A glutamate lies beside a patch of valine and leucine side chains on the strands of bacterial cyclic pyranopterin monophosphate synthase, an enzyme of molybdenum cofactor biosynthesis. The binder examined here is a nanobody modelled against these strands and the nearby loops.

Target sequence: MSADFTHLDNREHPRMVDVSHKAITERKAVAQAVIRLGQELFELLKEEGSTSKGPVFQTAIIAGIQGAKKASEIIPMCHPLPLSGVEIETELADGLAVLTATVRTTGKTGVEMEALTAASVAALTLYDMCKSVTKGMVIESVHLIHKSGGKSGDYNSASFHQKTNSPGHEDSPPQISNSQNTTPLA

Starting nanobody sequence: QVKLQQSGGGLVQPGGSLRLSCAASESVRNILNKGWYRQAPGNQRELVATIYVGGSTDYADSVKGRFTISRDNAKNTVYLQMNNLEPGDTAVYYCNLLVESPAGRPENYWGQGTQVTVSS

A model of the two together, with the target as the first chain:
Amino acid sequence: MSADFTHLDNREHPRMVDVSHKAITERKAVAQAVIRLGQELFELLKEEGSTSKGPVFQTAIIAGIQGAKKASEIIPMCHPLPLSGVEIETELADGLAVLTATVRTTGKTGVEMEALTAASVAALTLYDMCKSVTKGMVIESVHLIHKSGGKSGDYNSASFHQKTNSPGHEDSPPQISNSQNTTPLA
Amino acid sequence: QVKLQQSGGGLVQPGGSLRLSCAASESVRNILNKGWYRQAPGNQRELVATIYVGGSTDYADSVKGRFTISRDNAKNTVYLQMNNLEPGDTAVYYCNLLVESPAGRPENYWGQGTQVTVSS
Repeated sequence: MSADFTHLDNREHPRMVDVSHKAITERKAVAQAVIRLGQELFELLKEEGSTSKGPVFQTAIIAGIQGAKKASEIIPMCHPLPLSGVEIETELADGLAVLTATVRTTGKTGVEMEALTAASVAALTLYDMCKSVTKGMVIESVHLIHKSGGKSGDYNSASFHQKTNSPGHEDSPPQISNSQNTTPLA
Repeated sequence: QVKLQQSGGGLVQPGGSLRLSCAASESVRNILNKGWYRQAPGNQRELVATIYVGGSTDYADSVKGRFTISRDNAKNTVYLQMNNLEPGDTAVYYCNLLVESPAGRPENYWGQGTQVTVSS
């Protein structure tokens, strides 16, 4: 039996999931945003690192950090969480800007939405800072890379009998689905 | 067709060291991350270490300070140096590339798996 949508109740109405029973743990999530820059902008950013809107990457990093902090204000069903760390790294490679957001908390829910929001806001800010050079940039993907710390199910003293054959975890490692040949990239 | 060929596993005593290698059959464009995952019997596959395109790295808490990911781009190879191995490190280790596809989304490529056994 597959799980239903967790942010819908039994009547399929939206809800913010009750996590009052979950254990407080250290939690981390990493997300990446990938922006295709076009050759002109890519070369410009390699050489100078700024535009007329000021330091391009520094501004994107600051915006992404704010995005992580404001995720529950933007994503309606996200729980508000006190974040213990937000880091955003920027990298240029192969005509791309790659923005990597790492978010940490100690709490009852994971921080994957905070990491995704941070990467997304950083990418939008990079677009805004660079749009005078080109409007042909494409934010190609925003992808969750890693999360940790949310492996146990609900916790309370009465649940010591909870089934060990009912896997309840929030961390899902990547599927082992690429056992077949993969088409090479050009 | 990119193939990921792994080597370097085996049986080792606690406290020992192993170095895993993963070679791509050809150069791959638009790699976002290279990584190592592991799966013990009865468990889900878990991230061990990743190296991002710019060279920064990240590790699972359980292996920090003991394992080191590295790469050799000229040889299309990624490595995992595993020191101070513990019985809890026993698993099949898989190398992974995360690649931005021409369709504009991340796609995973996996190696065949390498058994690592740490036994007393």

All structures and changes in binding are computed, and none is measured. Numbering is sequential along each chain and follows no antibody scheme. Each variant is compared with its parent, the best design up to that point.

In the starting complex, the glutamate is target E140 and the patch comprises V34, L96 and V98. Binder CDR1 meets this patch and target D94, CDR2 lies across target K28, E89, E91 and T100, and CDR3 reaches target E140, S141 and H143.

## Y52W in CDR2

The Y52W variant is predicted to bind far less tightly than the parent. Binder Y52 rests against target T100, whereas the tryptophan variant cannot be placed reliably on the target. The larger indole may not fit the space that the tyrosine occupies.

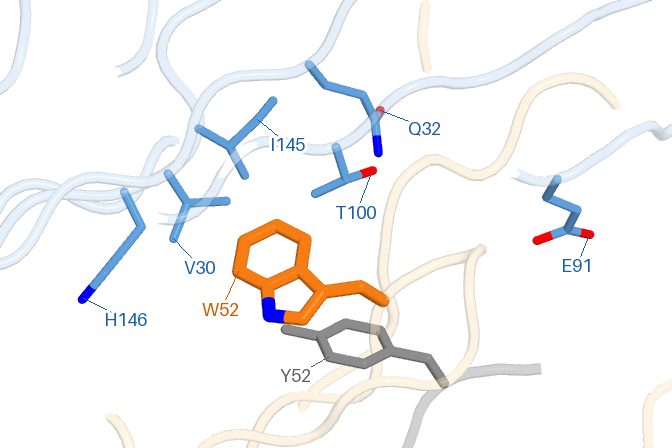
Y52W, with the old side chain in gray, the new one in orange and target residues, including V30, E91 and T100, in blue. Throughout, dashed lines are the polar contacts of just the one model drawn; some don't hold up in repeat predictions, and the text doesn't count them.

## Y59Q in CDR2

The Y59Q substitution is about neutral with respect to predicted affinity. Binder Y59 has no stable contact with the target, and the glutamine only grazes target K28 in a shifted pose. The position appears too peripheral to matter much, and the parent is kept.

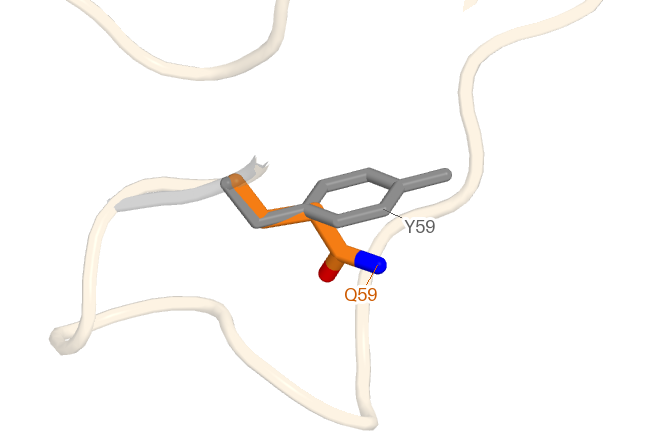
Y59Q, with the old binder laid onto the new pose and no target residue close enough to be drawn.

## N30G in CDR1

N30G gives a better binder in the model. Binder N30 contacts target L96 and makes a backbone hydrogen bond to D94. Glycine gives up the L96 contact but keeps the bond, which needs no side chain. The pose shifts, binder R29 gains a salt bridge with target D94, and binder L47 meets target N156. Removing the asparagine side chain may let the loop settle closer to D94. N30G is carried forward.

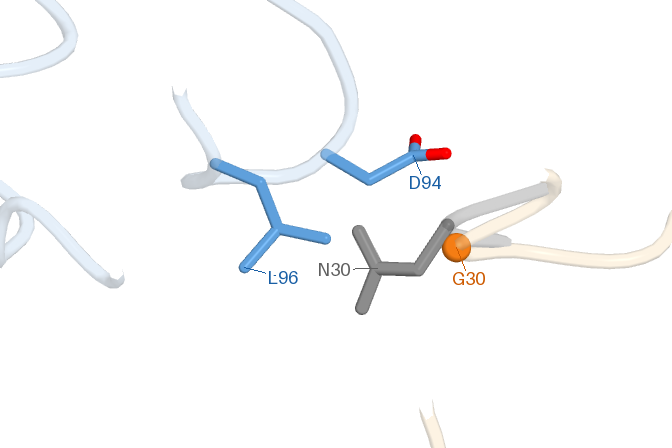
N30G near target D94 and L96, with the old binder laid onto the new pose.

## N108L in CDR3

Due to N108L, the predicted interaction is severely undermined. Binder N108 sits against target A158 and hydrogen bonds to Q162, while the leucine variant has no dependable binding mode. Leucine is similar in size but has no side-chain donor or acceptor, which suggests that this target loop needs a polar partner.

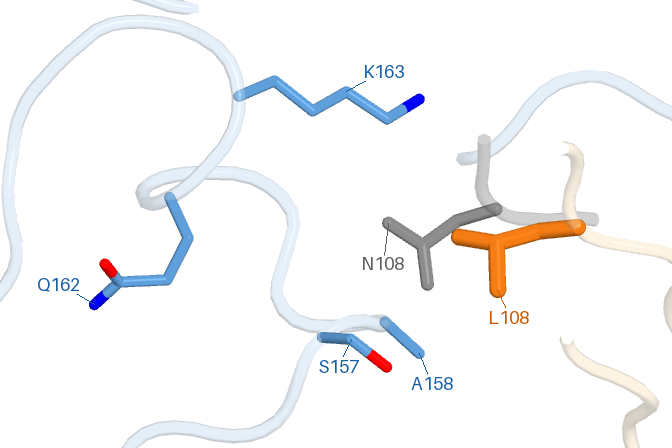
N108L with target S157, A158, Q162 and K163.

## E100Q in CDR3

The E100Q variant should bind more tightly than the parent, according to the model. Binder E100 lies against target V34 and L96, with its negative charge close to that of E140. Glutamine keeps the nonpolar contacts and hydrogen bonds to target E140 and S141, so a likely repulsion gives way to a favorable polar pairing.

As the pose shifts, binder L32 gains a backbone hydrogen bond to target Q32, and binder N108 bonds to the backbone of target S157. The bond from binder N33 to target Q32 is lost, as is the contact of binder L47 with target N156. E100Q joins N30G in the parent.

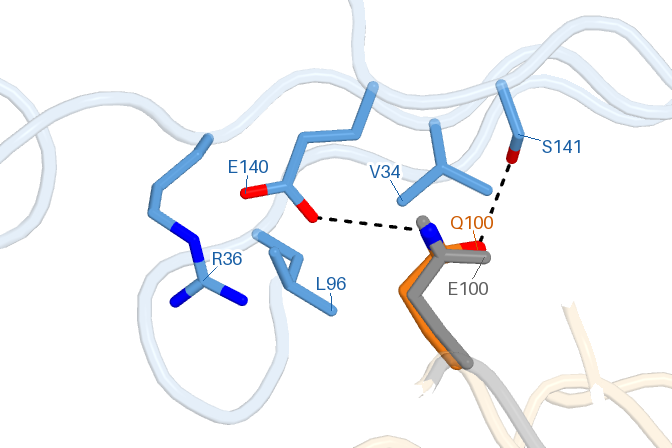
E100Q with target V34, R36, L96, E140 and S141.

## V53R in CDR2

The V53R substitution sharply reduces predicted affinity. Binder V53 fits against target E91 and V98, and with arginine the model finds no convincing complex. Although arginine could in principle pair with E91, its long, charged side chain probably cannot replace a compact one beside V98.

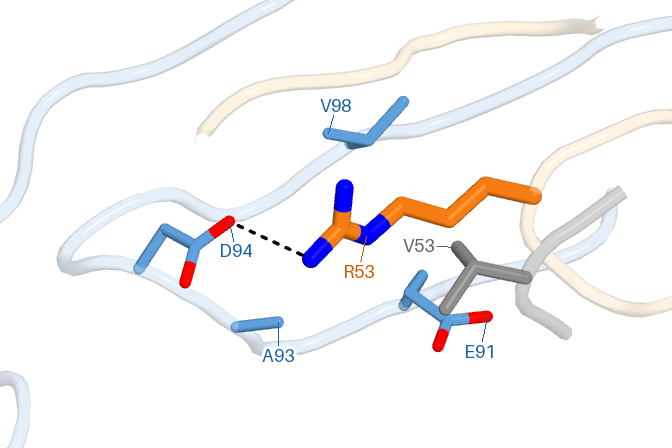
V53R with target E91, A93, D94 and V98.

## Q100L in CDR3

Q100L brings essentially no change in predicted binding. Leucine retains the contacts with target V34 and L96 and leans against E140, but cannot make the glutamine's hydrogen bonds to E140 and S141. In the shifted pose, binder S56 also loses its backbone bond to target E89. Nonpolar contact may compensate, implying that these hydrogen bonds are dispensable if an uncharged side chain fills the space. The parent retains Q100.

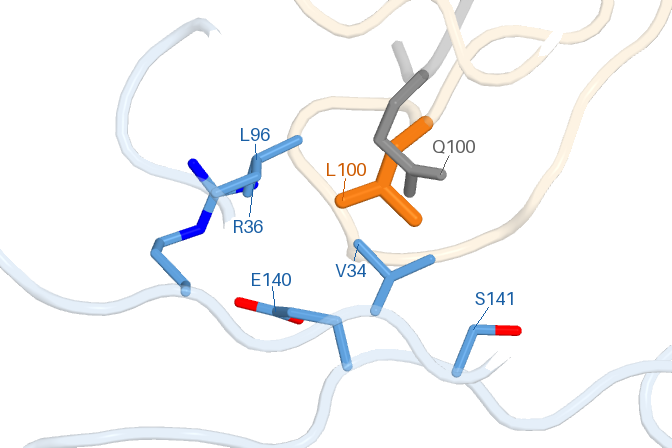
Q100L with target V34, R36, L96, E140 and S141.

## V53Y in CDR2

Due to V53Y, the modelled interaction is greatly weakened. The valine's contacts with target E91 and V98 give way to an uncertain placement of the whole binder. Tyrosine is uncharged yet fares as poorly as arginine, so excess size is the simplest explanation for both results.

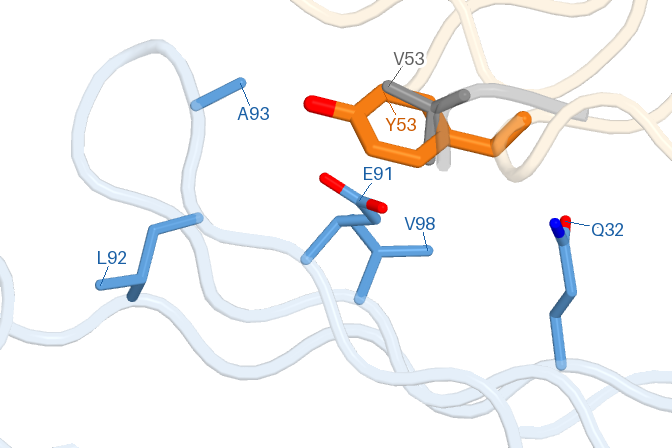
V53Y with target Q32, E91, A93 and V98.

## S101N in CDR3

The S101N variant is expected to bind more tightly than the parent. Binder S101 only brushes target E140, and the asparagine has similarly faint contact with R36. The pose shifts, but the contacts do not explain the gain. S101N is carried forward with N30G and E100Q.

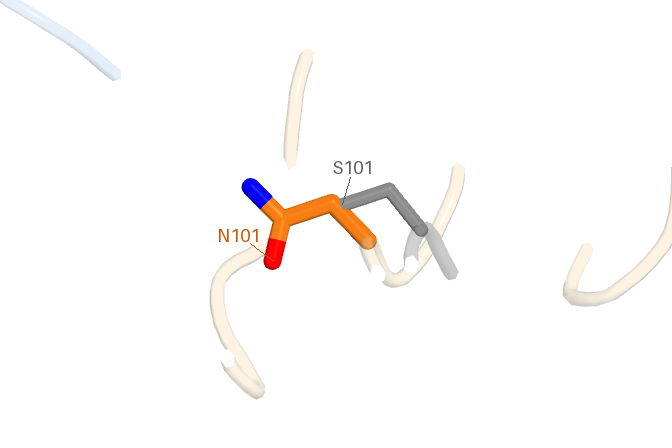
S101N, with no target residue close enough to be drawn.

## G55S in CDR2

The G55S substitution has little effect on computed affinity. The pose moves, but serine, like glycine, makes only marginal contact with target E89. There seems to be room for a small side chain without any benefit from it, and G55 stays.

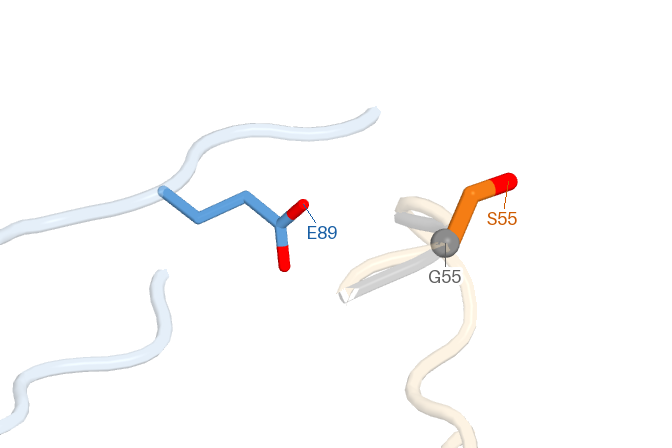
G55S with target E89.

## N108R in CDR3

N108R yields a much worse binder in the prediction. In the present parent, binder N108 hydrogen bonds to the backbone of target S157, rests on A158 and makes a backbone bond to T164. The arginine variant adopts no reliable pose. Arginine can donate hydrogen bonds but is long and charged, so together with N108L this suggests a need for a short, neutral, polar side chain.

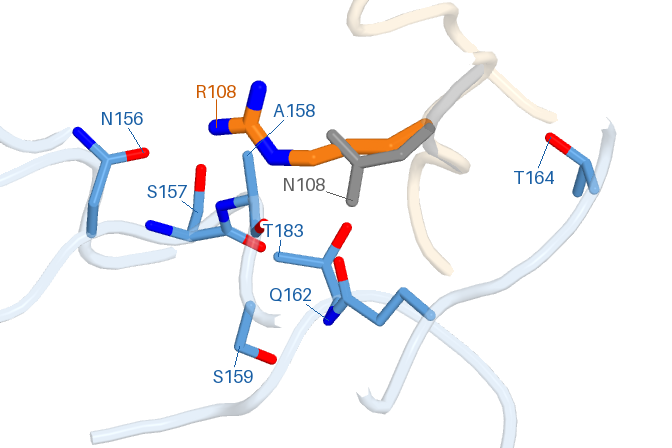
N108R near target S157, A158, Q162 and T164, with the variant laid onto the earlier design's pose.

## G54Q in CDR2

With G54Q, the predicted strength of the interaction is largely undisturbed. Binder G54 scarcely reaches target E89 and E91, whereas glutamine both lies against and hydrogen bonds to target E89 and T100. However, the pose shifts and binder S56 loses its backbone bond to E89. The new contacts may simply offset that loss, and the mutation is not retained.

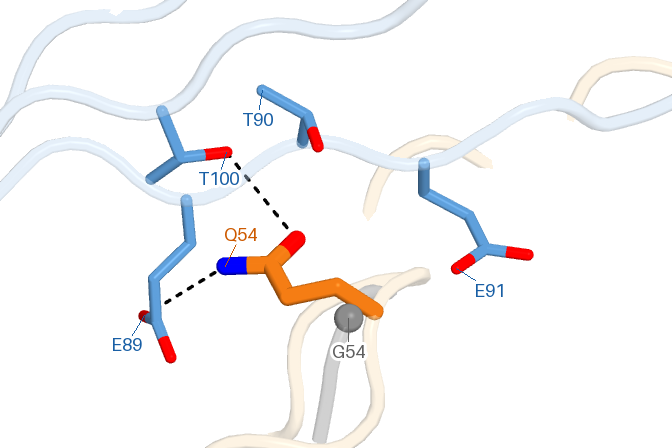
G54Q with target E89, T90, E91 and T100.

## L32Q in CDR1

The L32Q variant is predicted to bind much less tightly than the parent. Binder L32 covers target V34 and V98 and makes a backbone hydrogen bond to target Q32. With glutamine in its place, no well-defined complex emerges. The two valines offer an amide no side-chain bonding partner, so the position probably depends on hydrophobic contact.

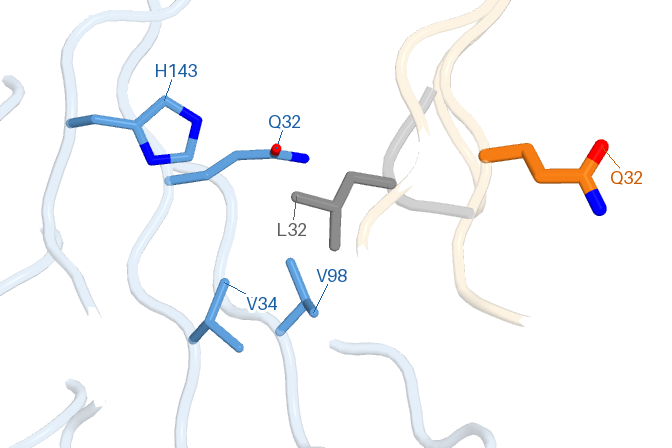
Binder L32Q with target Q32, V34, V98 and H143.

## Q100T in CDR3

The Q100T substitution strongly reduces modelled affinity. The pose shifts, and threonine only skims target V34, L96 and E140, without the glutamine's hydrogen bonds to E140 and S141. Since leucine is tolerated without those bonds, the likelier cause is that the short, β-branched threonine cannot reach far enough to fill the site.

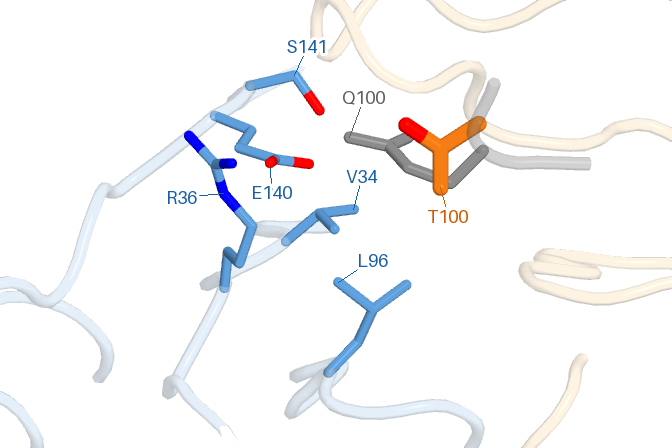
Binder Q100T with target V34, R36, L96, E140 and S141.

## N101W in CDR3

N101W makes a worse binder by prediction. Binder N101 has slight contact with target R36, and tryptophan, despite its size, only grazes R36 and E140. In the shifted pose, binder P102 meets target R36, while binder R45 and A103 gain backbone hydrogen bonds to target S159 and E140, respectively. These additions do not account for the decline, though the bulky ring may disturb the loop while burying little surface. N101 is kept.

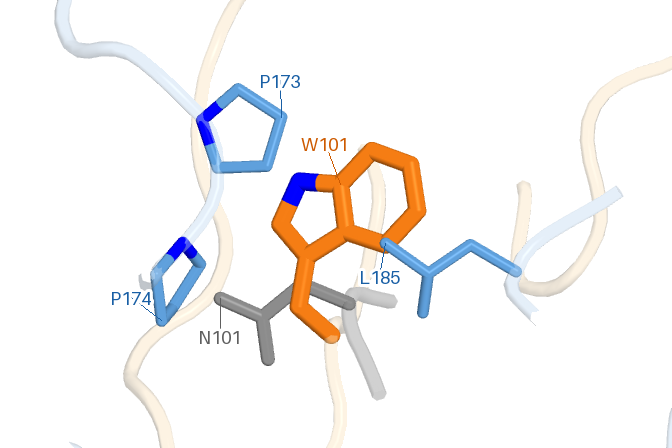
N101W with target P173, P174 and L185.

## Q100E in CDR3

Due to Q100E, which restores the starting residue, the computed interaction is heavily undermined. Glutamate still contacts target V34 and L96, but it replaces the hydrogen bonds to E140 and S141 with a negative charge close to E140. The pose shifts, and binder Y37 loses a hydrogen bond to target N156. Because glutamate and glutamine are nearly the same shape, the reversal supports charge repulsion as the cause.

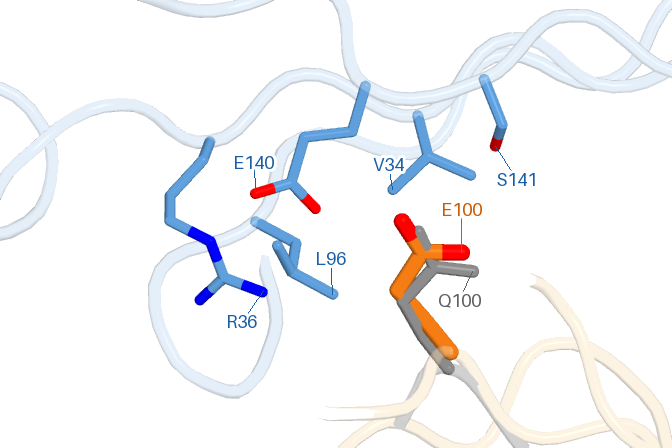
Q100E with target V34, R36, L96, E140 and S141.

## P106H in CDR3

The P106H variant is expected to bind less tightly than the parent. Binder P106 lies against target S141 and H143. Histidine keeps the H143 contact and hydrogen bonds to S141, and binder N101 gains a backbone bond to target R36. However, binder L32 and S56 lose their backbone bonds to target Q32 and E89, respectively. Proline's rigid ring may hold CDR3 in a shape that lets the other loops seat properly, and it is retained.

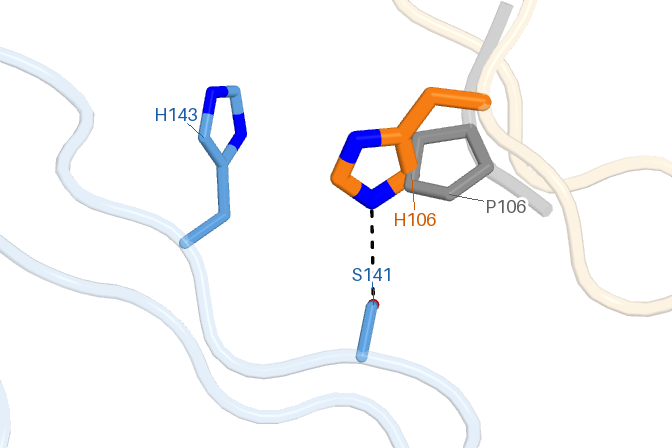
P106H near target S141 and H143, with the old binder laid onto the new pose.

## G30S in CDR1

The G30S substitution is roughly neutral for predicted affinity. A serine hydrogen bond to target D94 replaces the glycine's backbone bond. As the pose shifts, binder R45 meets target P174, and binder L98 and P106 meet target H161. Binder L47 leaves target H146, and binder Y52 leaves target T100. These exchanges appear to balance, suggesting that a small residue suffices at position 30. The parent is unchanged.

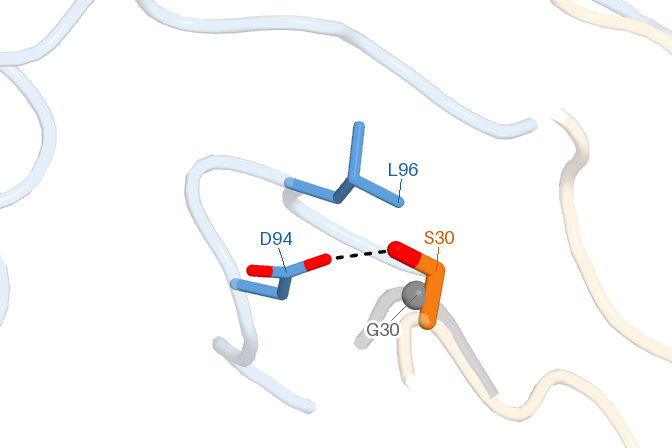
G30S with target D94 and L96.

## Final design

The best design is N30G/E100Q/S101N. It is predicted to bind far better than the starting nanobody, and its interface is modelled with confidence.

Final sequence: QVKLQQSGGGLVQPGGSLRLSCAASESVRGILNKGWYRQAPGNQRELVATIYVGGSTDYADSVKGRFTISRDNAKNTVYLQMNNLEPGDTAVYYCNLLVQNPAGRPENYWGQGTQVTVSS

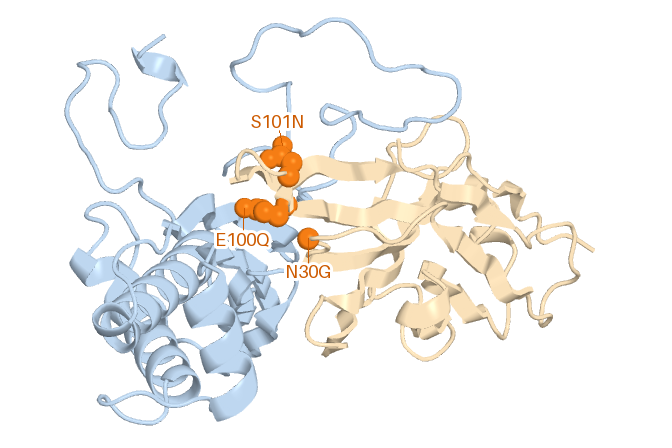
The whole final complex, with the target in pale blue, the binder in pale orange and the side chains that differ from the start as orange spheres.

## What the target favors

The predictions favor hydrophobic cover of target V34 and V98, supplied by leucine at binder position 32 and a compact valine at 53. A polar amide at 32 or a large side chain at 53 is best avoided. Binder position 100 needs an uncharged side chain long enough to reach target V34, L96 and E140. Glutamine and leucine serve about equally, whereas threonine appears too short and glutamate places like charges together.

Elsewhere, the model favors asparagine over leucine or arginine at binder position 108, against the target loop around S157 and A158. It prefers tyrosine to tryptophan at 52, beside target V30 and T100, and proline to histidine at 106, beside target S141 and H143. Glycine or serine suits position 30, next to target D94. Asparagine is preferred to serine and tryptophan at 101, for reasons the contacts leave unclear.

The final model also pairs binder R29 with target D94 and binder D58 with target K28, and hydrogen bonds binder S56 to target E89, although none of these binder residues is varied. Positions 54, 55 and 59 accept the polar residues tried without predicted gain. Overall, the predictions favor side chains that match the available space and local charge, and an added hydrogen bond offers little when others are lost elsewhere.